# Fitting a nanobody to a helical DUF4404 protein

The target is a DUF4404 family protein from Paraperlucidibaca, or possibly one domain of it.

Target sequence: MSIQEMNRKMAEWRASMDAHALEPQQRKVMEESMDAMALQFRSNQPPSAEAFESELHRLEMMWAADHPLLATIITETLRRLSAMGI

The binder is a 125-residue nanobody, numbered sequentially along its chain.

Starting sequence: QVQLVESGGGSVQAGGSLRLSCAASGNTDIIAVMGWFRQGPGKEREGVASIITSDGTTYYTDSVKGRFTISQDNAKNTIYLQMNSLKPEDTAMYFCAGALLIEAGLLNPANYDYWGRGTQVTVSS

Modelled complex:
């Protein structure tokens, strides 16, 4: 995945997060996940578009019961990415 | 290879206004975030404002909200910082910076890859 494509996906994720009023601890958890994704890109093995979306689905499933607002942000991110065709 | 050149610094009385400019040149297509940072005497460099170049989304540190505005002119590869209602505590060297990757900390200087040499802003009481 190119740096330009990665940045477009990260921008949609951030936009979804910024659309919600998160408590400080909730925001920290989401930001740590975003930084973990960015770190994968800065390594020598940047994620594929499929791997990026698979990780978002994993986070959505992991948070669905105990962190519903965080899971909602991920669902919204996936919807935005689908609408863009990426 | 990106070069950033700040301009517009100077001296002004408290309550005054200044507009900083930062012209980017070289391989500017790779820059995803542009930001303004400042460093006062004996202080660490701190983020002031940033903008995501693709969609124009802006972020500000709390102490400048409502007084400072970051904006961009993509046709000129230039960002601006409009500084209104200036206070003596705004006195600092102001740096333009560019980041290759959108990360969570958009006002964190550690996340920026390219830096200008800075322009001095001095606000007298």
């Amino acid at each position: 995945m190119s740096i330009q494509e990665m940045n477009r996906k990260m921008a949609e994720w951030r936009a979804s997060m910024d659309a919600h009023a998160l408590e400080p601890q909730q925001r920290k958890v989401m930001e740590e996940s975003m930084d973990a994704m960015a770190l994968q890109f800065r390594s020598n093995q940047p994620p594929s578009a499929e791997a990026f979306e698979s990780e978002l689905h994993r986070l959505e499933m992991m948070w669905a019961a105990d962190h519903p607002l965080l899971a909602t942000i991920i669902t919204e991110t996936l919807r935005r990415l689908s609408a863009m065709g990426i | 290879q990106v070069q950033l050149v700040e301009s517009g610094g100077g001296s002004v009385q408290a309550g005054g206004s200044l507009r900083l400019s930062c012209a980017a040149s070289g391989n500017t297509d790779i820059i995803a975030v542009m930001g303004w940072f400042r460093q006062g005497p004996g202080k660490e460099r701190e983020g002031v404002a940033s903008i995501i170049t693709s969609d124009g989304t802006t972020y500000y540190t709390d102490s400048v909200k409502g007084r400072f505005t970051i904006s961009q002119d993509n046709a000129k590869n230039t960002i601006y910082l409009q500084m209104n209602s200036l206070k003596p505590e705004d006195t600092a060297m102001y740096f333009c910076a560019g980041a290759l990757l959108i990360e969570a900390g958009l006002l964190n200087p550690a996340n920026y890859d390219y830096w200008g040499r800075g322009t001095q802003v001095t606000v007298s009481s």

The site lies on the target's helices and includes N7, M10, A11 and R14 in one stretch, and E31, D35, A38, F41 and R42 in another. All structures and binding effects here come from computation rather than experiment. Each mutant is compared with the parent sequence, meaning the best design up to that point.

## 1. Y59Q/I102E

In CDR2, Y59 rests against target R14 and hydrogen-bonds to D18. In CDR3, I102 lies against target N7, M10 and A11, its backbone bonded to N7. What happens when both turn more polar?

Predicted binding is much weaker, with no reliable placement on the target. A charge beside M10 and A11 may be costly, though either edit could be responsible.

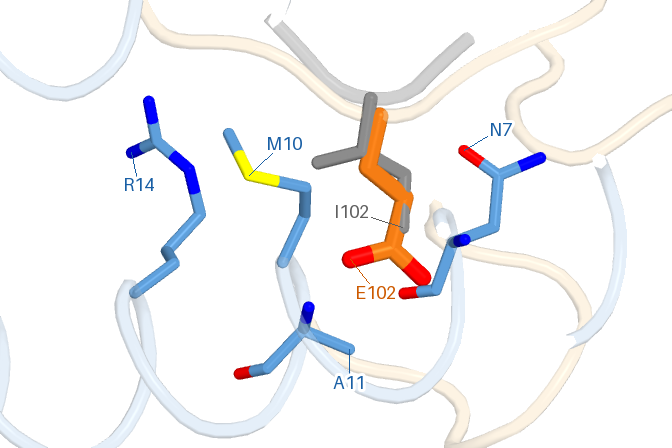
I102E near target N7, M10, A11 and R14, overlaid on the parent's pose, with the old side chain gray, the new one orange and target residues blue. These views use one predicted model apiece and draw its polar contacts as dashes; the description keeps to bonds found in a majority of the models.

## 2. L100R/L101I/I102V

L100 makes a backbone hydrogen bond to target N7, L101 contacts A38, F41 and R42, and I102 covers N7, M10 and A11. How does this CDR3 stretch take three edits?

They are predicted to diminish binding sharply, leaving the complex uncertain. The added charge or the shorter valine may spoil the fit.

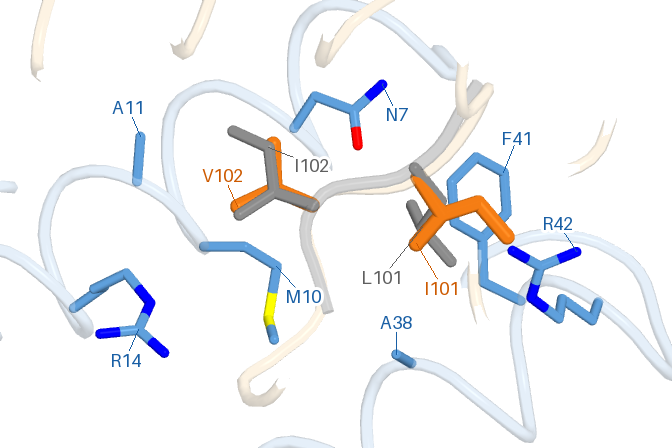
L101I/I102V with target N7, M10, A38, F41 and R42.

## 3. Y59F

Y59 touches target R14 and hydrogen-bonds to D18. What does removing its hydroxyl do?

Predicted binding is essentially unchanged. F59 keeps the R14 contact and loses the D18 bond, which apparently contributes little. The parent sequence stays.

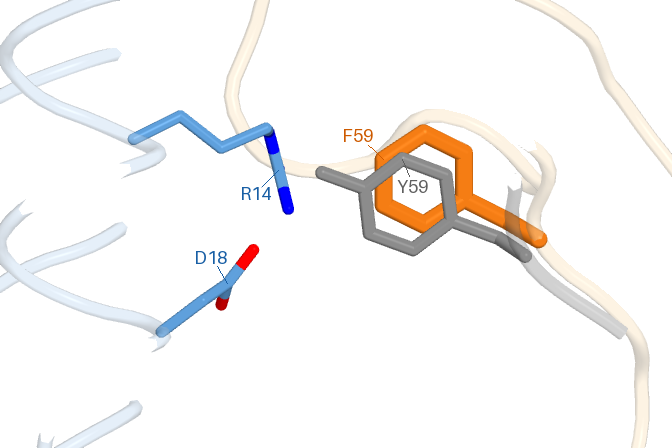
Y59F with target R14 and D18.

## 4. D29E/I102P/A104V

D29 in CDR1 grazes target Q4. I102 bonds to N7 through its backbone, as A104 does to R14 and D35 while touching E31. What follows from replacing all three?

Predicted binding is far weaker, and no dependable pose emerges. Proline lacks a backbone NH and valine adds branching, so either might disturb the loop's hydrogen bonds.

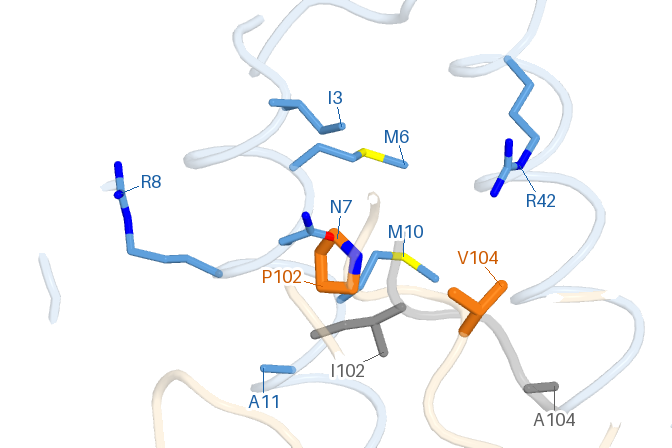
I102P/A104V overlaid on the parent's pose, near target N7, M10 and A11.

## 5. L101I/N111K

L101 sits against target A38, F41 and R42, while N111 in CDR3 only brushes R42. How do an isomer and a new positive charge fare?

The pair is predicted to boost binding and becomes the parent sequence. I101 retains F41 and R42, and the K111 backbone hydrogen-bonds to R42. Target R14 gains a bond to Y59 but loses one to the E103 backbone. The added R42 bond may help, although neither edit is tested alone.

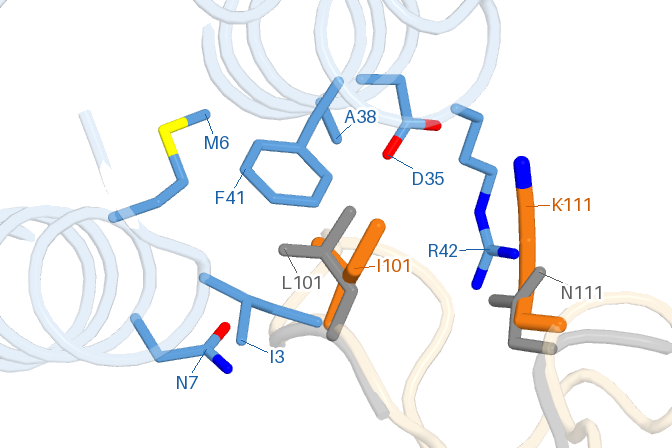
L101I/N111K with target D35, A38, F41 and R42.

## 6. I52L/Y59L/L100P

I52 in CDR2 skims target R14, Y59 bonds to R14 and D18, and the L100 backbone bonds to N7. What do two leucines and a proline bring?

They are predicted to diminish binding greatly. L52 just reaches target A11, L59 has no lasting contact, and P100 keeps the N7 bond. Proline may strain CDR3, but the contacts do not settle the cause.

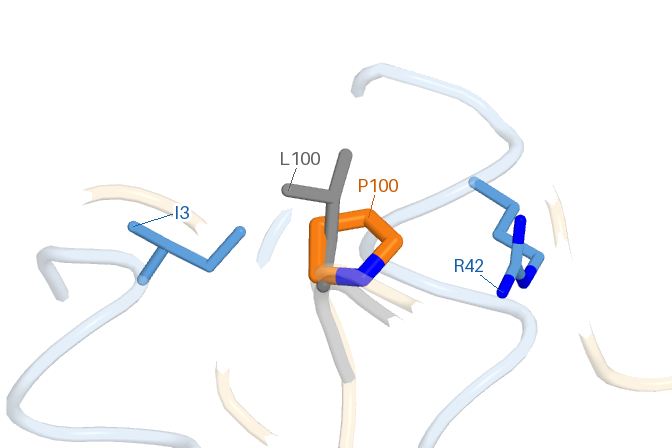
L100P with target I3 and R42.

## 7. L100Y/I101Y/E103K

L100 bonds to target N7, and I101 meets F41 and R42. E103 touches A38 and forms a salt bridge with R42, yet lies near the like-charged D35. How do two rings and a charge reversal play out?

Predicted binding is much weaker, with no trustworthy arrangement. The tyrosines may crowd the interface, and lysine could repel target R42.

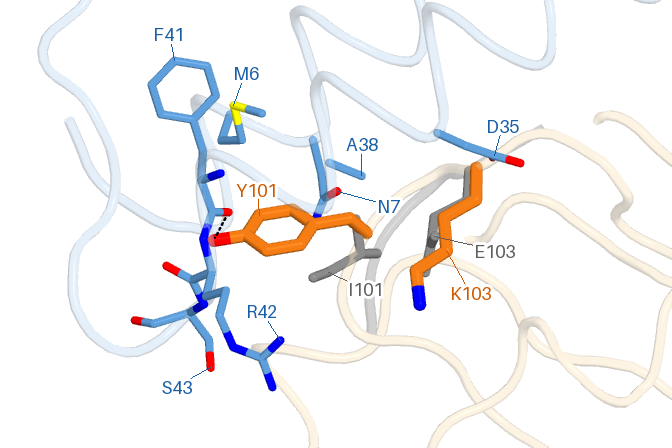
I101Y/E103K with target D35, A38, F41 and R42.

## 8. I30Q/A32Y/A104H

In CDR1, I30 grazes target Q4 and A32 touches N7. A104 sits by target E31, bonded to R14 and D35. What if both alanines become rings and I30 turns polar?

The mutant is predicted to diminish binding severely and cannot be placed reliably. One or both alanine sites probably lack room.

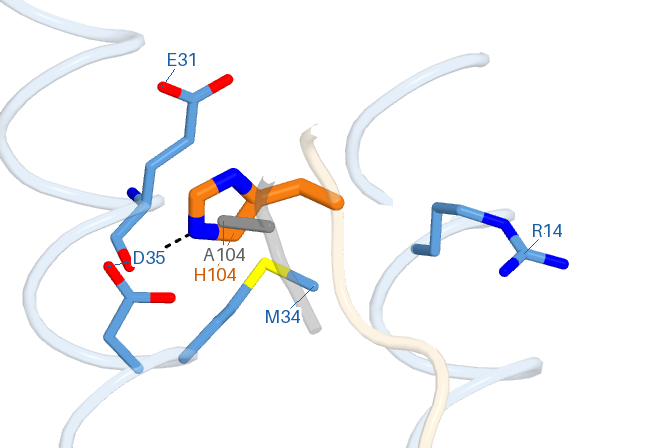
A104H with target R14, E31, M34 and D35.

## 9. I101Q/D113K

I101 lies against target F41 and R42, and D113 in CDR3 forms a salt bridge with R42. What is the effect of glutamine and lysine here?

Predicted binding is far weaker, and the pose is unresolved. Glutamine is probably a poorer partner for F41, while lysine would turn attraction to R42 into repulsion.

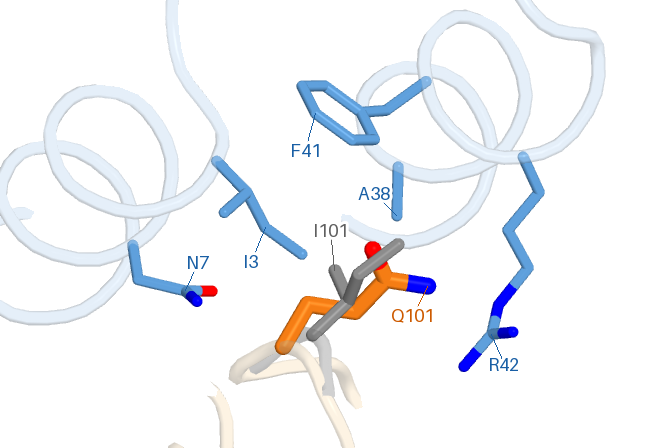
I101Q overlaid on the parent's pose, near target A38, F41 and R42.

## 10. K111E/D113M

Both positions engage target R42, K111 by its backbone and D113 by its charge. Does it matter where the loop carries its acid?

These edits are predicted to diminish binding heavily, with no convincing complex. Methionine cannot form the salt bridge, and glutamate may be repelled by target D35.

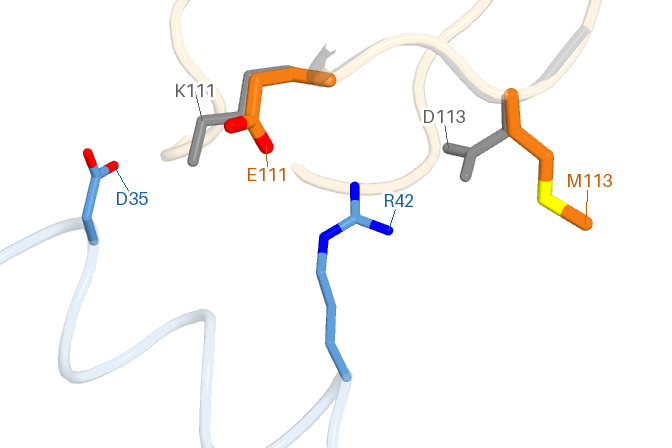
K111E/D113M overlaid on the parent's pose, with target D35 and R42.

## 11. I102N/A104Q

I102 contacts target N7, M10 and A11, while A104 contacts R14, E31 and D35. How do amide side chains compare?

Predicted binding is much weaker, and the nanobody has no settled position. Asparagine likely sacrifices nonpolar contact, and glutamine may be too long.

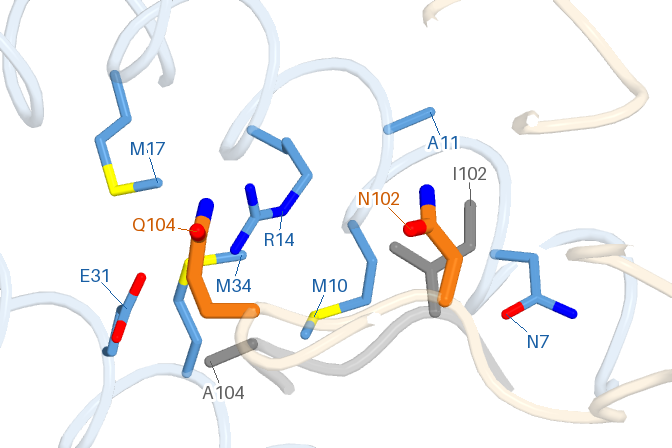
I102N/A104Q overlaid on the parent's pose, near target N7, M10, R14 and M34.

## 12. T57S/E103A/G105R

T57 in CDR2 makes no lasting contact. E103 pairs with target R42 but sits near D35, which G105 only brushes. What comes of dropping an acid, adding a base and trimming T57?

The combination is predicted to boost binding greatly, making it the new parent sequence. R105 lies along target E31 and E32 and forms a salt bridge with D35. The A103 backbone bonds to R14, A104 gains M34, and S57 stays uninvolved. Binder A32 loses N7, and K111 loses its R42 bond.

Better charge matching with the target's acidic patch probably outweighs the lost E103 salt bridge, though no single edit can be credited.

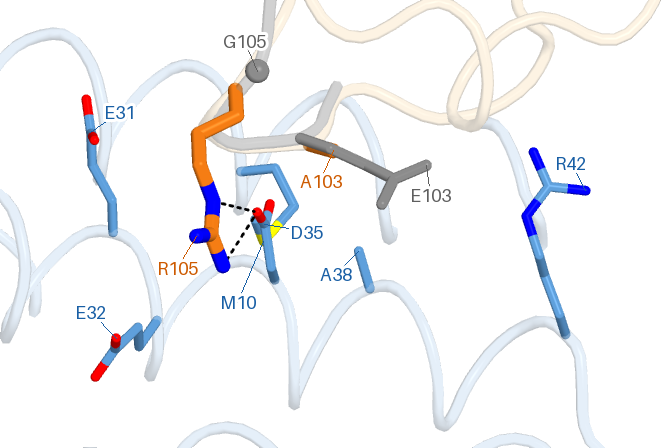
E103A/G105R with target E31, E32, D35, A38 and R42.

## 13. K111Y

K111 now forms a salt bridge with target D35. How does tyrosine do in its place?

Predicted binding is far weaker. Y111 hydrogen-bonds to D35, touches D35 and L39, and bonds to R42 through its backbone. These contacts apparently cannot offset the lost charge, the ring's bulk, or both.

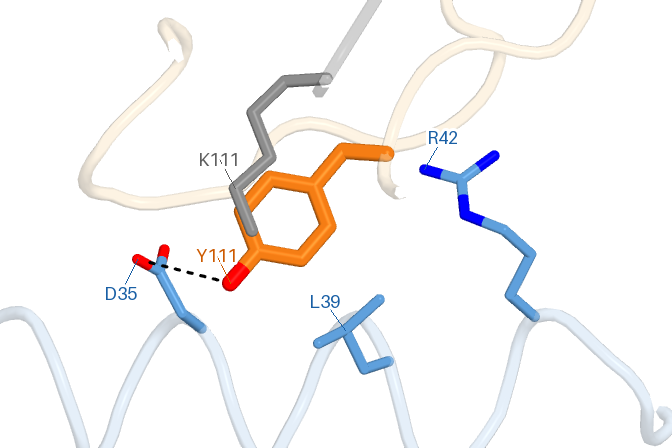
K111Y with target D35, L39 and R42.

## 14. I102N/D113S

I102 rests on target N7 and M10, and D113 pairs with R42. What happens with neutral polar residues at both?

They are predicted to diminish binding steeply, leaving no credible pose. Nonpolar contact and a salt bridge are probably lost together.

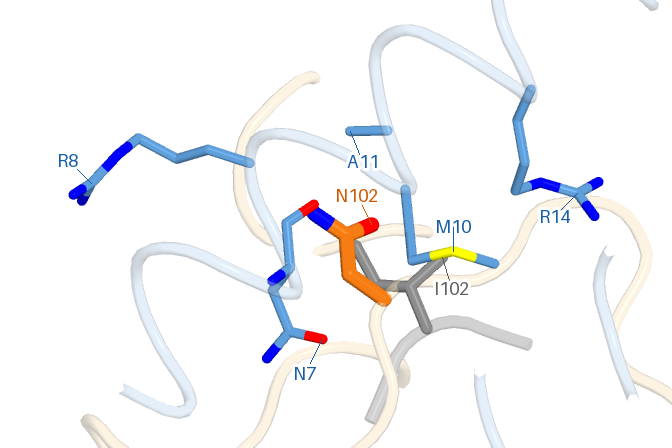
I102N overlaid on the parent's pose, near target N7, M10, A11 and R14.

## 15. Y59D

Y59 lies against target R14 and hydrogen-bonds to both R14 and D18. What does a short acid do here?

Predicted binding is stronger, and Y59D joins the parent sequence. D59 makes no persistent contact, but I52 now rests against R14. That shift, or longer-range attraction to R14, may help, although the contacts alone do not explain the gain.

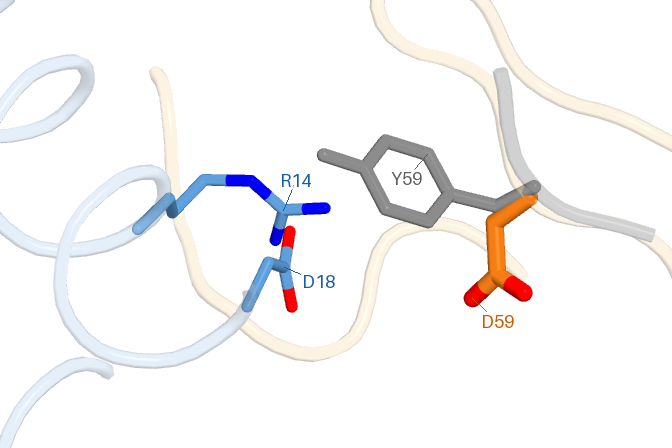
Y59D with target R14 and D18.

## 16. K111E/D113G

K111 forms a salt bridge with target D35, and D113 another with R42. What results from reversing one charge and removing the other?

Predicted binding is weaker. E111 bonds to R42 through its backbone but sits against the like-charged D35, and G113 has no steady contact. I101 also loses R42, and I102 loses M10. Giving up both salt bridges is the likely cost.

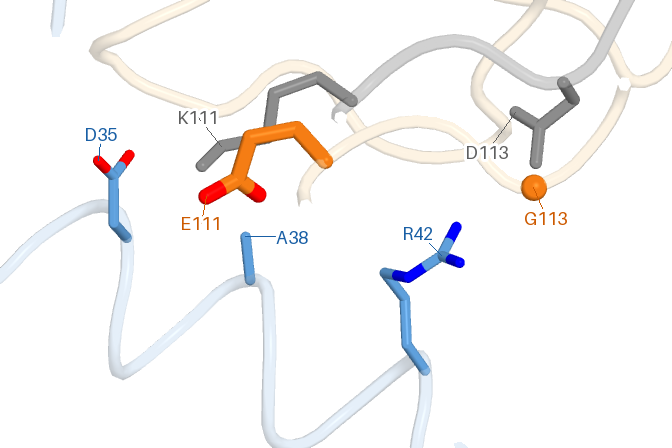
K111E/D113G with target D35, A38 and R42.

## 17. I102A/A104M

I102 touches target N7 and M10, while A104 nestles against E31 and M34, bonded to R14 and D35. What if bulk moves from one to the other?

The exchange is predicted to diminish binding drastically, with no reliable pose. Alanine may leave a gap by M10, and methionine may overfill its site.

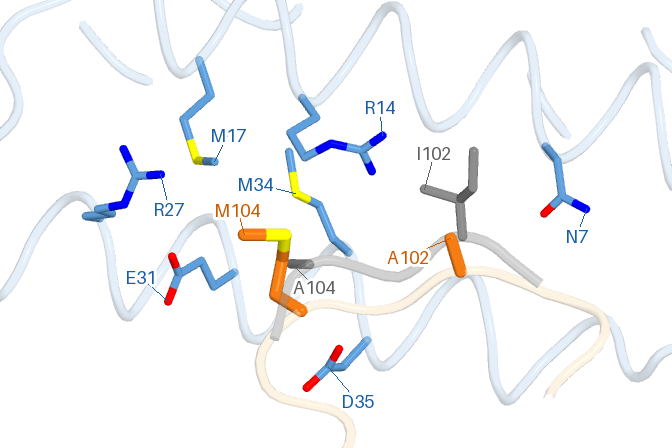
I102A/A104M with target N7, R14, E31, M34 and D35.

## What this target wants

The best design is mutant 15, carrying T57S/Y59D/L101I/E103A/G105R/N111K. Its interface is modelled confidently, and its predicted binding is much stronger than that of the starting sequence.

Final sequence: QVQLVESGGGSVQAGGSLRLSCAASGNTDIIAVMGWFRQGPGKEREGVASIITSDGSTDYTDSVKGRFTISQDNAKNTIYLQMNSLKPEDTAMYFCAGALIIAARLLNPAKYDYWGRGTQVTVSS

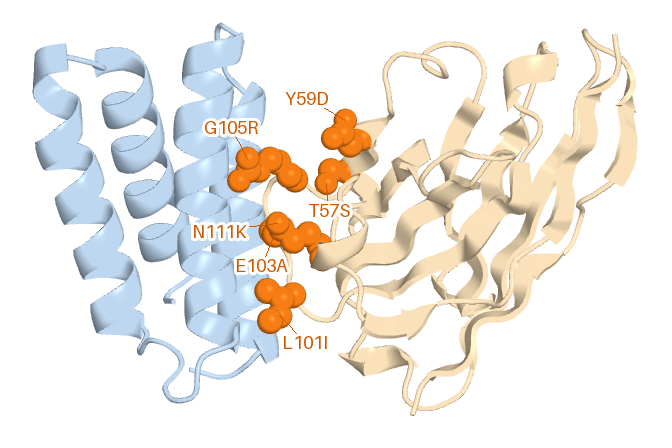
The final complex, with the target pale blue, the binder pale orange and side chains that differ from the start as orange spheres.

The predictions favor an interface carried by CDR3, whose backbone bonds to target N7, R14 and D35. Aliphatic side chains suit binder positions 101, against target A38, F41 and R42, and 102, against N7 and M10. Alanines suit 103 and 104. Charges should complement the target, with R105 and K111 facing D35 and D113 facing R42. In CDR2, I52 meets target R14, and position 59 does better with aspartate than tyrosine.

The predictions argue against replacing L100 or I102, enlarging A104, putting tyrosine at 111, placing acids beside target D35 and removing the charge at 113. Apart from K111Y, these warnings rest on combined edits, so each position's share remains uncertain.